# Fitting a nanobody to a bacterial MPN domain

A tyrosine sits on a strand near the C-terminus of this target, a bacterial MPN domain-containing protein. The site around it also takes in a proline-containing loop and the end of the chain. The binder is a 126-residue nanobody, and both chains are numbered sequentially, not by an antibody scheme. Every structure and binding change here is a computed prediction, with nothing measured at the bench.

Target: MRINFYDARIADDSRTILVKEKGINCESQKTDCPEEISRMLKTLLHMDELAEEHIYMIALNHTCKILGMFLISKGTVSESPASPREIFIRAALIGAVQIILCHNHPSGNPVPSECDMELTKRLKAGGELLNIRLADHIIIGRGSYLSFKEAKLL

Starting nanobody: QVQLVESGGGPVEAGGSLRLSCAASGRINSDYVMAWFRQAPGKEREFLSVLFLRSGITSIADSVKGRFTMSRDPAKITVYLQMNGLKPEDTAVYYCAAQNMRYVGNVANANEYNDWGQGTQVTVSS

Predicted complex (target, then binder):
Amino acid sequence: MRINFYDARIADDSRTILVKEKGINCESQKTDCPEEISRMLKTLLHMDELAEEHIYMIALNHTCKILGMFLISKGTVSESPASPREIFIRAALIGAVQIILCHNHPSGNPVPSECDMELTKRLKAGGELLNIRLADHIIIGRGSYLSFKEAKLL
Amino acid sequence: QVQLVESGGGPVEAGGSLRLSCAASGRINSDYVMAWFRQAPGKEREFLSVLFLRSGITSIADSVKGRFTMSRDPAKITVYLQMNGLKPEDTAVYYCAAQNMRYVGNVANANEYNDWGQGTQVTVSS
């Protein structure tokens, strides 16, 4: 399976468009298994080794196939929280019906912060309104992960 | 090297309340997660609640949401399970568990936890 990465850019007519930046071949793609998603993120993006927080969105269709992945932001979520607007613009443009939010903690500890909880709450509410469901939020630690769905936080 | 001691179980009438306690000692710190499970006769252990020691964030399983609440005593590593509106179906042995977040994946999976208490019996009569 090939996973494509997109960026949102401004076209000549000032509209937001998606540009494919790269594609990576991936062996296993169980998007309903947080452990497999965590392994994919570590293999493809080295998220357990990054020196700062990176937030990615995985966009899914109605059969849970990956439509694409987006780097949403770099830097501490508590200081510069990701905007639901930026997330849902990208999700809508690629035709997602579900999304998975992913980020790492450089400390190696995947315990959710209050900022992670607030972002998840906002994305859940926005997703319910737009019919673009937040299927999970996964935090990548070192040798570990936390799934909001598994932890009953979603 | 983490020791867990549950207390507060016993018989209770349907509709009643109990508060379970789990005192943790040994090499346990803020990097740990603590959870409550229960096991009815002939059943597998069922996840009830989790508390992350670093943040104090908790969650509760859907089957007991609105009736059970998890909390902690910040002065000691002690967690509580407040159980209200008890039903005969809540009859089980209740277990406290702990694991270092460094090694955990699915916090609702009993197999992720290395440290367990002996359990405390809760019996709800009709």

Mutations always refer to the binder, and each mutant is built on the incumbent, the best design so far.

## CDR2 and the target's proline loop

F52V/N106Q changes a CDR2 phenylalanine lying against target V111, P112 and L146, and a CDR3 asparagine resting on target E150. Applied to this binder, the pair is predicted to yield a much looser complex. No reliable binding mode emerges. Valine probably covers less of that hydrophobic patch than a ring does, though N106Q may share the blame.

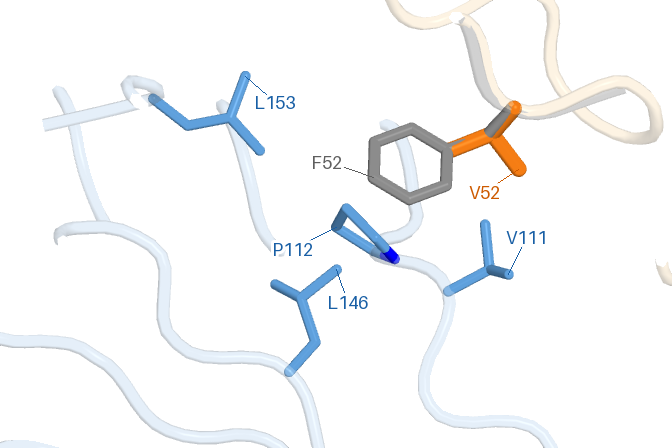
F52V laid onto the earlier design's pose beside target V111, P112, L146 and L153, with the old side chain gray, the new one orange and target residues blue. Here and below, any dashes link polar atoms that lie close in one sampled model; some don't hold up in repeat predictions, and the text doesn't count them.

D31F/R54K/I57M alters a hydrogen-bond partner of target N109 (D31), an arginine grazing that same residue, and an isoleucine against target M117. If the binder takes these on, engagement will likely be severely impaired. Its placement becomes uncertain. Phenylalanine cannot make the aspartate's hydrogen bond, which is one possible cause.

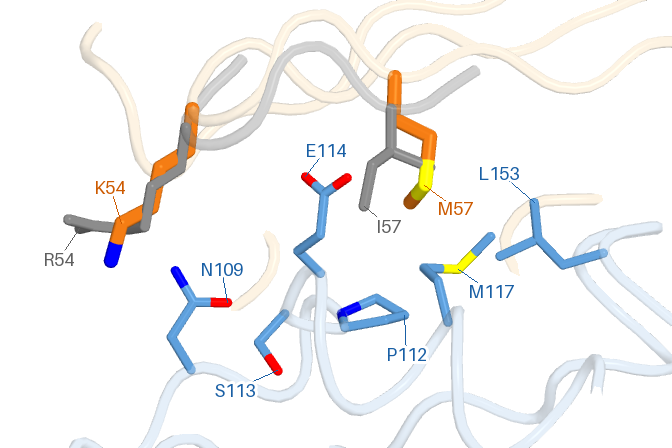
I57M and R54K with target N109, P112, E114 and M117.

S55G/I57D/G105L again replaces the isoleucine on target M117, along with S55, which brushes target V111 and P112, and G105, which skims target Y145 and E150. Incorporating them is expected to reduce affinity sharply. The complex cannot be modelled with confidence. A charge on a hydrophobic contact and bulk in place of glycine are both suspects.

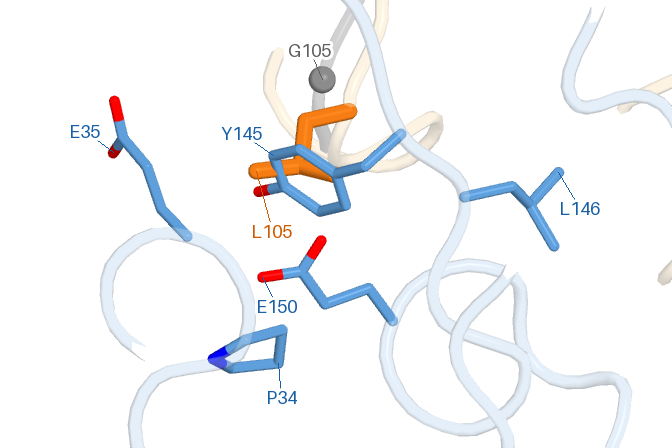
G105L laid onto the earlier design's pose, near target Y145, L146 and E150.

## CDR3 along the target's strand and helix

G105Y/N106K swaps the glycine near target Y145 and the asparagine on target E150. With both on the binder, predicted binding is far down on the incumbent. No convincing arrangement appears, so nothing supports a salt bridge from lysine to E150. The tyrosine may simply be too large.

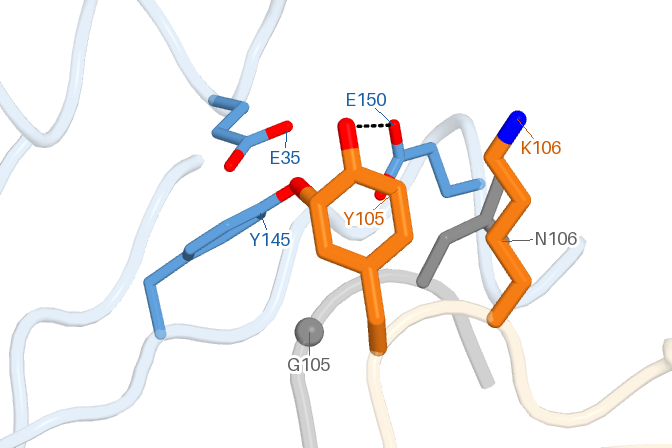
G105Y and N106K with target E35, Y145 and E150.

M101F/G105S pairs a smaller substitution at that glycine with one at M101, whose side chain lies on target P110 and V111 while its backbone hydrogen-bonds to target S144. For this variant, computed affinity falls steeply. The binder finds no dependable position. A rigid ring may fit worse than flexible methionine, but the two mutations cannot be separated here.

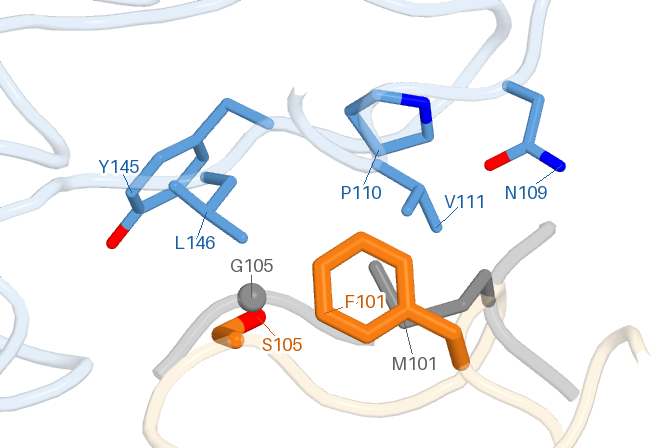
M101F and G105S with target N109, P110, V111, Y145 and L146.

A108S adds a hydroxyl to an alanine that only grazes target E150. Introduced into the incumbent, it produces a predicted gain in binding. The serine hydrogen-bonds to the backbone of E150, apparently reaching a polar partner at little cost in bulk. A108S is carried forward.

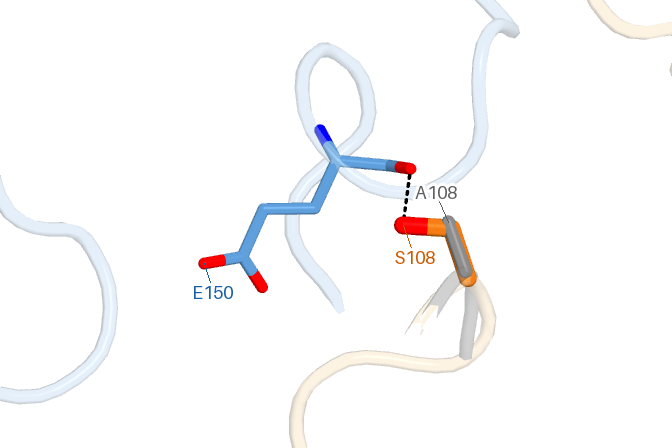
A108S beside target E150.

G105N/V107T puts polar side chains at the glycine near target Y145 and the valine against target A151. The modelled result is a far looser binder, with no trustworthy geometry. Threonine keeps valine's shape but brings a hydroxyl to a nonpolar contact, which could hurt, as could the asparagine.

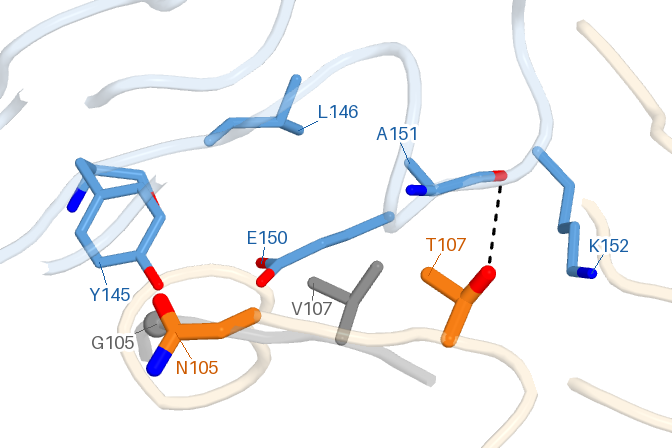
G105N and V107T with target Y145, L146, E150 and A151.

G105S now comes alone, at the same light contact with target Y145 and E150. If the binder takes it on, engagement will likely be badly impaired. There is no credible complex to inspect. In this sequence, the loop may depend on glycine's small size or backbone freedom.

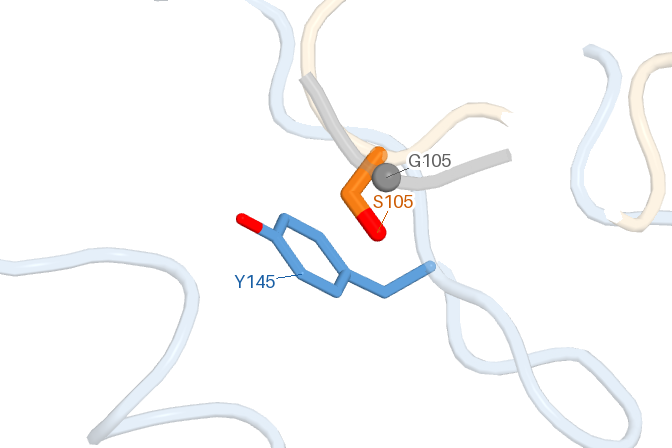
G105S beside target Y145.

V107W replaces the binder's valine on target A151 with the largest side chain available. Incorporating it is predicted to cut affinity heavily. The binding mode is unresolved, and since this mutation stands alone, a reasonable inference is that the spot has no room for an indole.

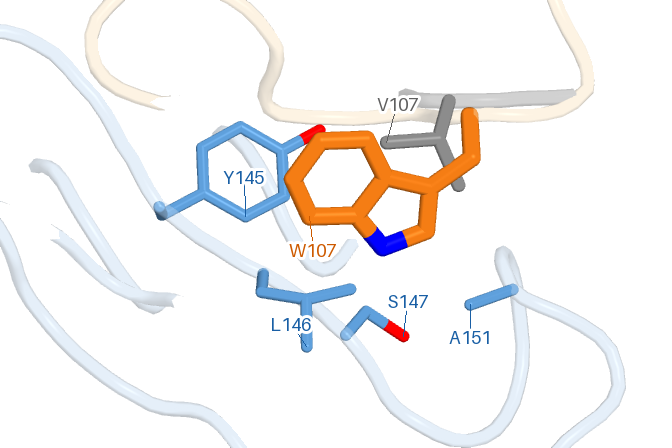
V107W laid onto the earlier design's pose, near target Y145, L146, S147 and A151.

## The CDRs around target N109 and S144

D31N/I57V/N100R touches the hydrogen bond to target N109, the isoleucine now contacting target P112 and M117, and N100, which has no lasting contact. Predicted binding: far below the incumbent. No placement is reliable, leaving it unclear whether the two conservative swaps or the added arginine matter most.

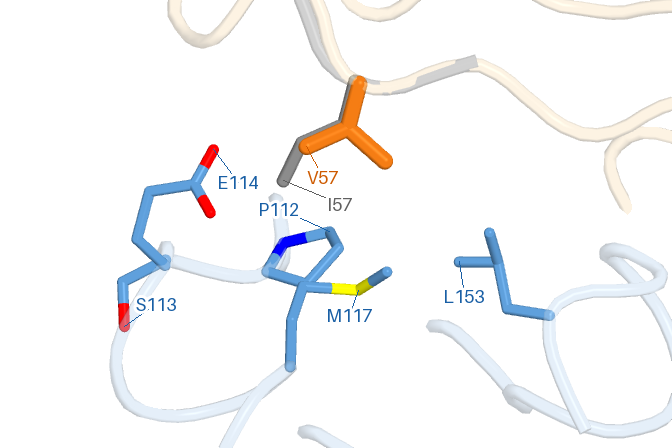
I57V laid onto the earlier design's pose, near target P112, E114, M117 and L153.

S55N/R102L/G105S changes three marginal contacts: S55 by target V111 and P112, R102 by target S107 and R142 through S144, and G105 by target Y145 and E150. For this variant, predicted affinity rises. N55 hydrogen-bonds to the target's P112 backbone, while S105 rests against target Y145 and hydrogen-bonds to its backbone. L102 still makes only glancing contact, and binder I57 loses its hold on P112.

G105S alone is heavily penalized, so its companions evidently change what position 105 tolerates. Removing an arginine from beside target R142 might relieve repulsion, but neither companion is tested separately. All three are carried forward.

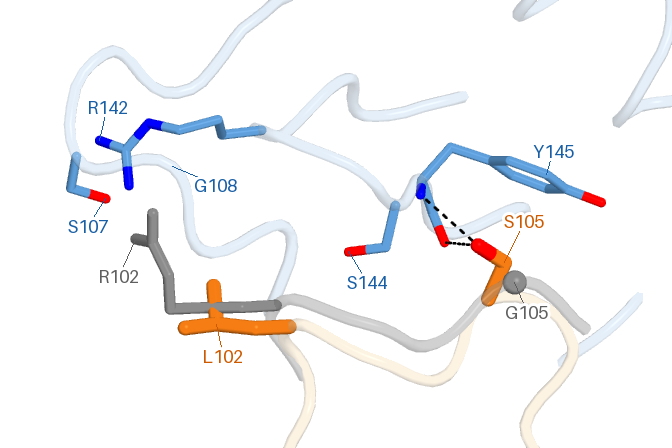
R102L and G105S with target S107, G108, R142, S144 and Y145.

V33A/R54E/S108T involves a valine with no persistent contact, the arginine skimming target N109, and the serine bonded to the target's E150 backbone. In the incumbent, the set produces essentially no net change in computed binding. A33 stays clear, E54 grazes target N109 and V111, and T108 trades the hydrogen bond for contact with target K152. Binder S59 gains a bond to K152's backbone, while binder F47 leaves K152 and binder F52 leaves target P112. Gains and losses seem to cancel, and the incumbent stays.

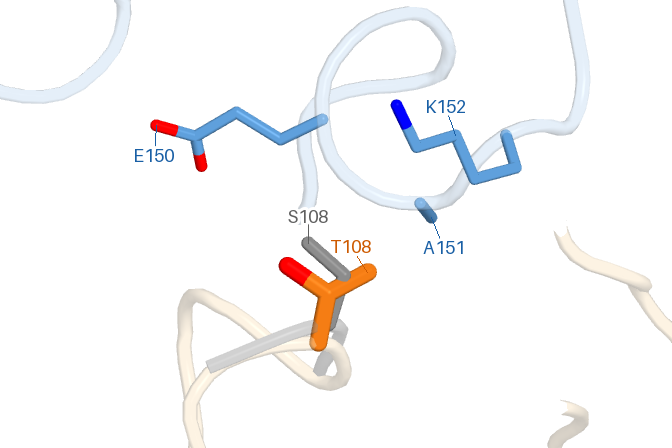
S108T with target E150, A151 and K152.

V104G strips a side chain that lightly touches target S144 and Y145. It yields a binder predicted to be about equivalent to the incumbent. G104 makes a backbone-to-backbone hydrogen bond with Y145 as binder S105 loses its own bond there, and binder F52 picks up target L153. This looks like one bond exchanged for another, and V104G is not kept.

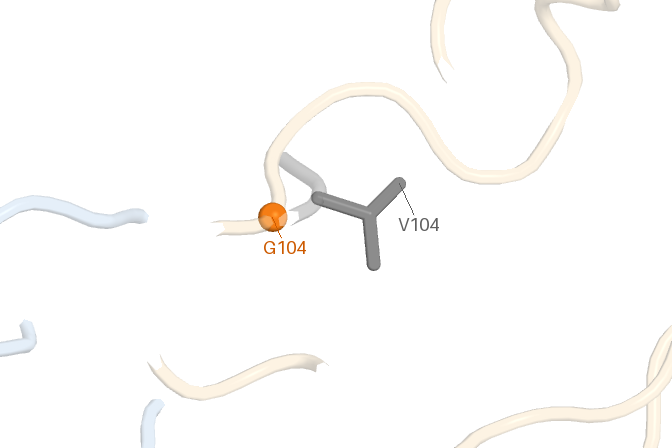
V104G, with no target residue close enough to be drawn.

D31T/I57V/T58K shortens the residues meeting target N109 and M117, and lengthens a threonine just within reach of target L153. With these, engagement will likely be greatly impaired. None of the new residues holds a stable contact, so losing the N109 and M117 interactions is a plausible explanation.

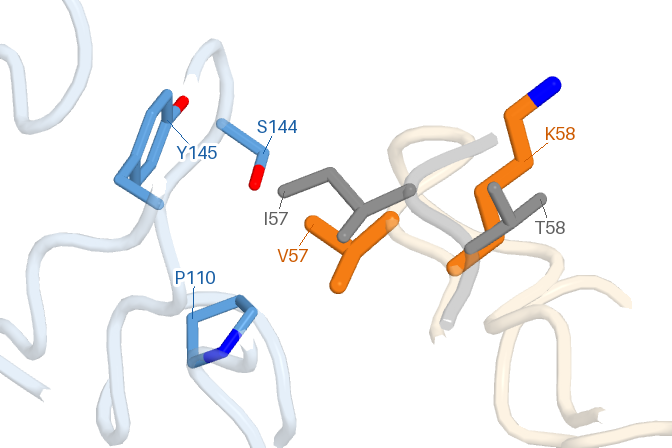
I57V and T58K, with the old binder laid onto the new pose, near target P110, S144 and Y145.

I57V/Q99R/M101L changes the isoleucine on target M117, a glutamine without regular contact, and the methionine meeting target P110, V111 and S144. Incorporating them is expected to reduce affinity. Yet V57 and L101 keep those partners, R99 remains out of contact, and binder R54 settles against target N109. The contacts do not explain the drop.

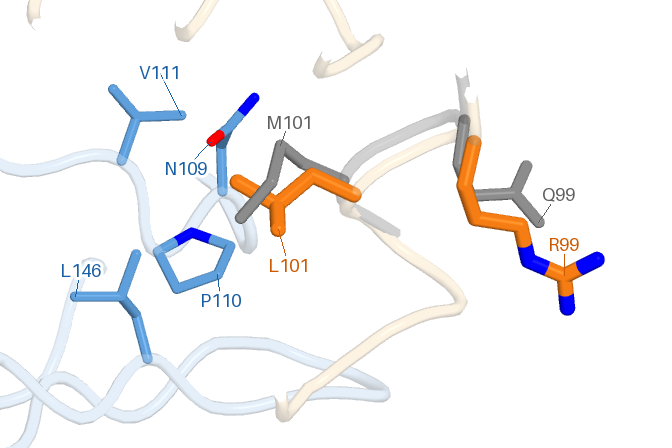
M101L and Q99R with target N109, P110, V111 and L146.

V33A/Y103T shrinks two binder residues, neither in sustained contact with the target. Predicted binding: up on the incumbent. T103 just reaches target G143 and S144, A33 still stays clear, and binder F52 loses target P112. So little new contact suggests an indirect effect, perhaps on loop shape. Neither mutation can be credited alone, and both are carried forward.

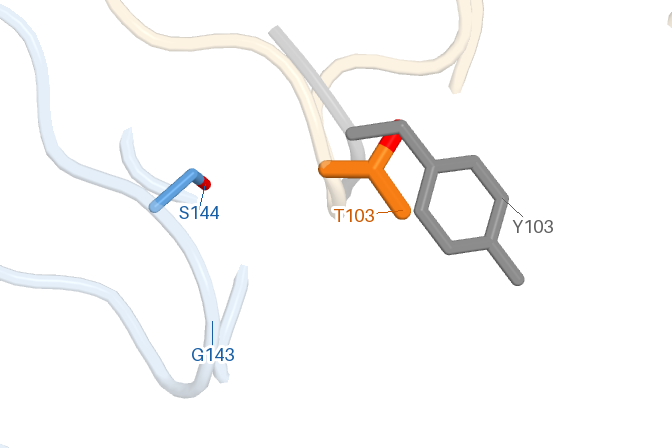
Y103T beside target G143 and S144.

R54T shortens the arginine at the fringe of target N109. For this variant, modelled affinity stays roughly level. T54 hydrogen-bonds to N109 and sits against target V111, but extra contacts need not bring a net benefit. The incumbent keeps R54.

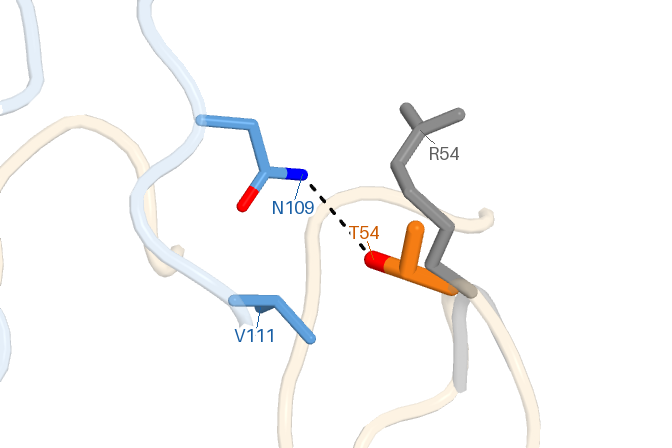
R54T with target N109 and V111.

## The target's C-terminal tail

S59E/V104H replaces a serine that hydrogen-bonds to the target's A151 backbone and nestles against target K152 and L153, plus the valine brushing target S144 and Y145. Introduced into the incumbent, the pair produces a large predicted loss. No well-defined complex remains. Despite the nearby lysine, glutamate may be too long for the serine's spot, or histidine may crowd the strand.

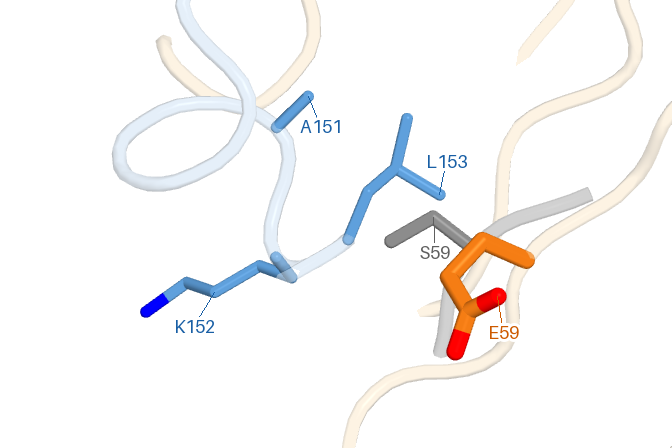
S59E with target A151, K152 and L153.

## What this target wants

The best design carries V33A/S55N/R102L/Y103T/G105S/A108S. It is predicted to bind far better than the start, with a confidently modelled interface.

Final nanobody: QVQLVESGGGPVEAGGSLRLSCAASGRINSDYAMAWFRQAPGKEREFLSVLFLRNGITSIADSVKGRFTMSRDPAKITVYLQMNGLKPEDTAVYYCAAQNMLTVSNVSNANEYNDWGQGTQVTVSS

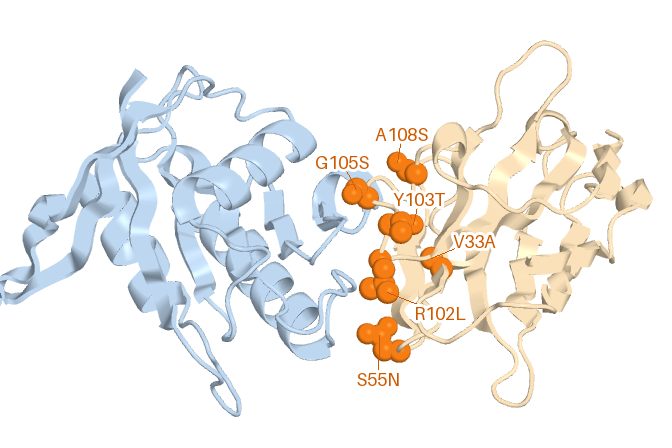
The whole final complex, with the target pale blue, the binder pale orange and side chains that differ from the start as orange spheres.

The predictions favor small polar side chains that reach the target's backbone: binder N55 to target P112, S59 to A151, S105 to Y145 and S108 to E150. Only S108's benefit is isolated, and S105 is favored only in the company of N55 and L102. The backbones of binder M101 and L102 bond to target S144, while binder D31 bonds to target N109.

Hydrophobic residues supply much of the packing: binder F52 on target V111 and L146, I57 on E114 and M117, M101 on V111, L102 on N109, V107 on A151, and framework F47 on K152. Binder N106 adds contact with target E150.

The predictions argue against bulk at binder positions 105 and 107, most directly at 107. They also favor leaving D31, F52, I57, S59, M101 and N106 alone, although those are only ever changed in combinations. Binder positions 54 and 104 have more latitude, accepting threonine and glycine respectively with little predicted change.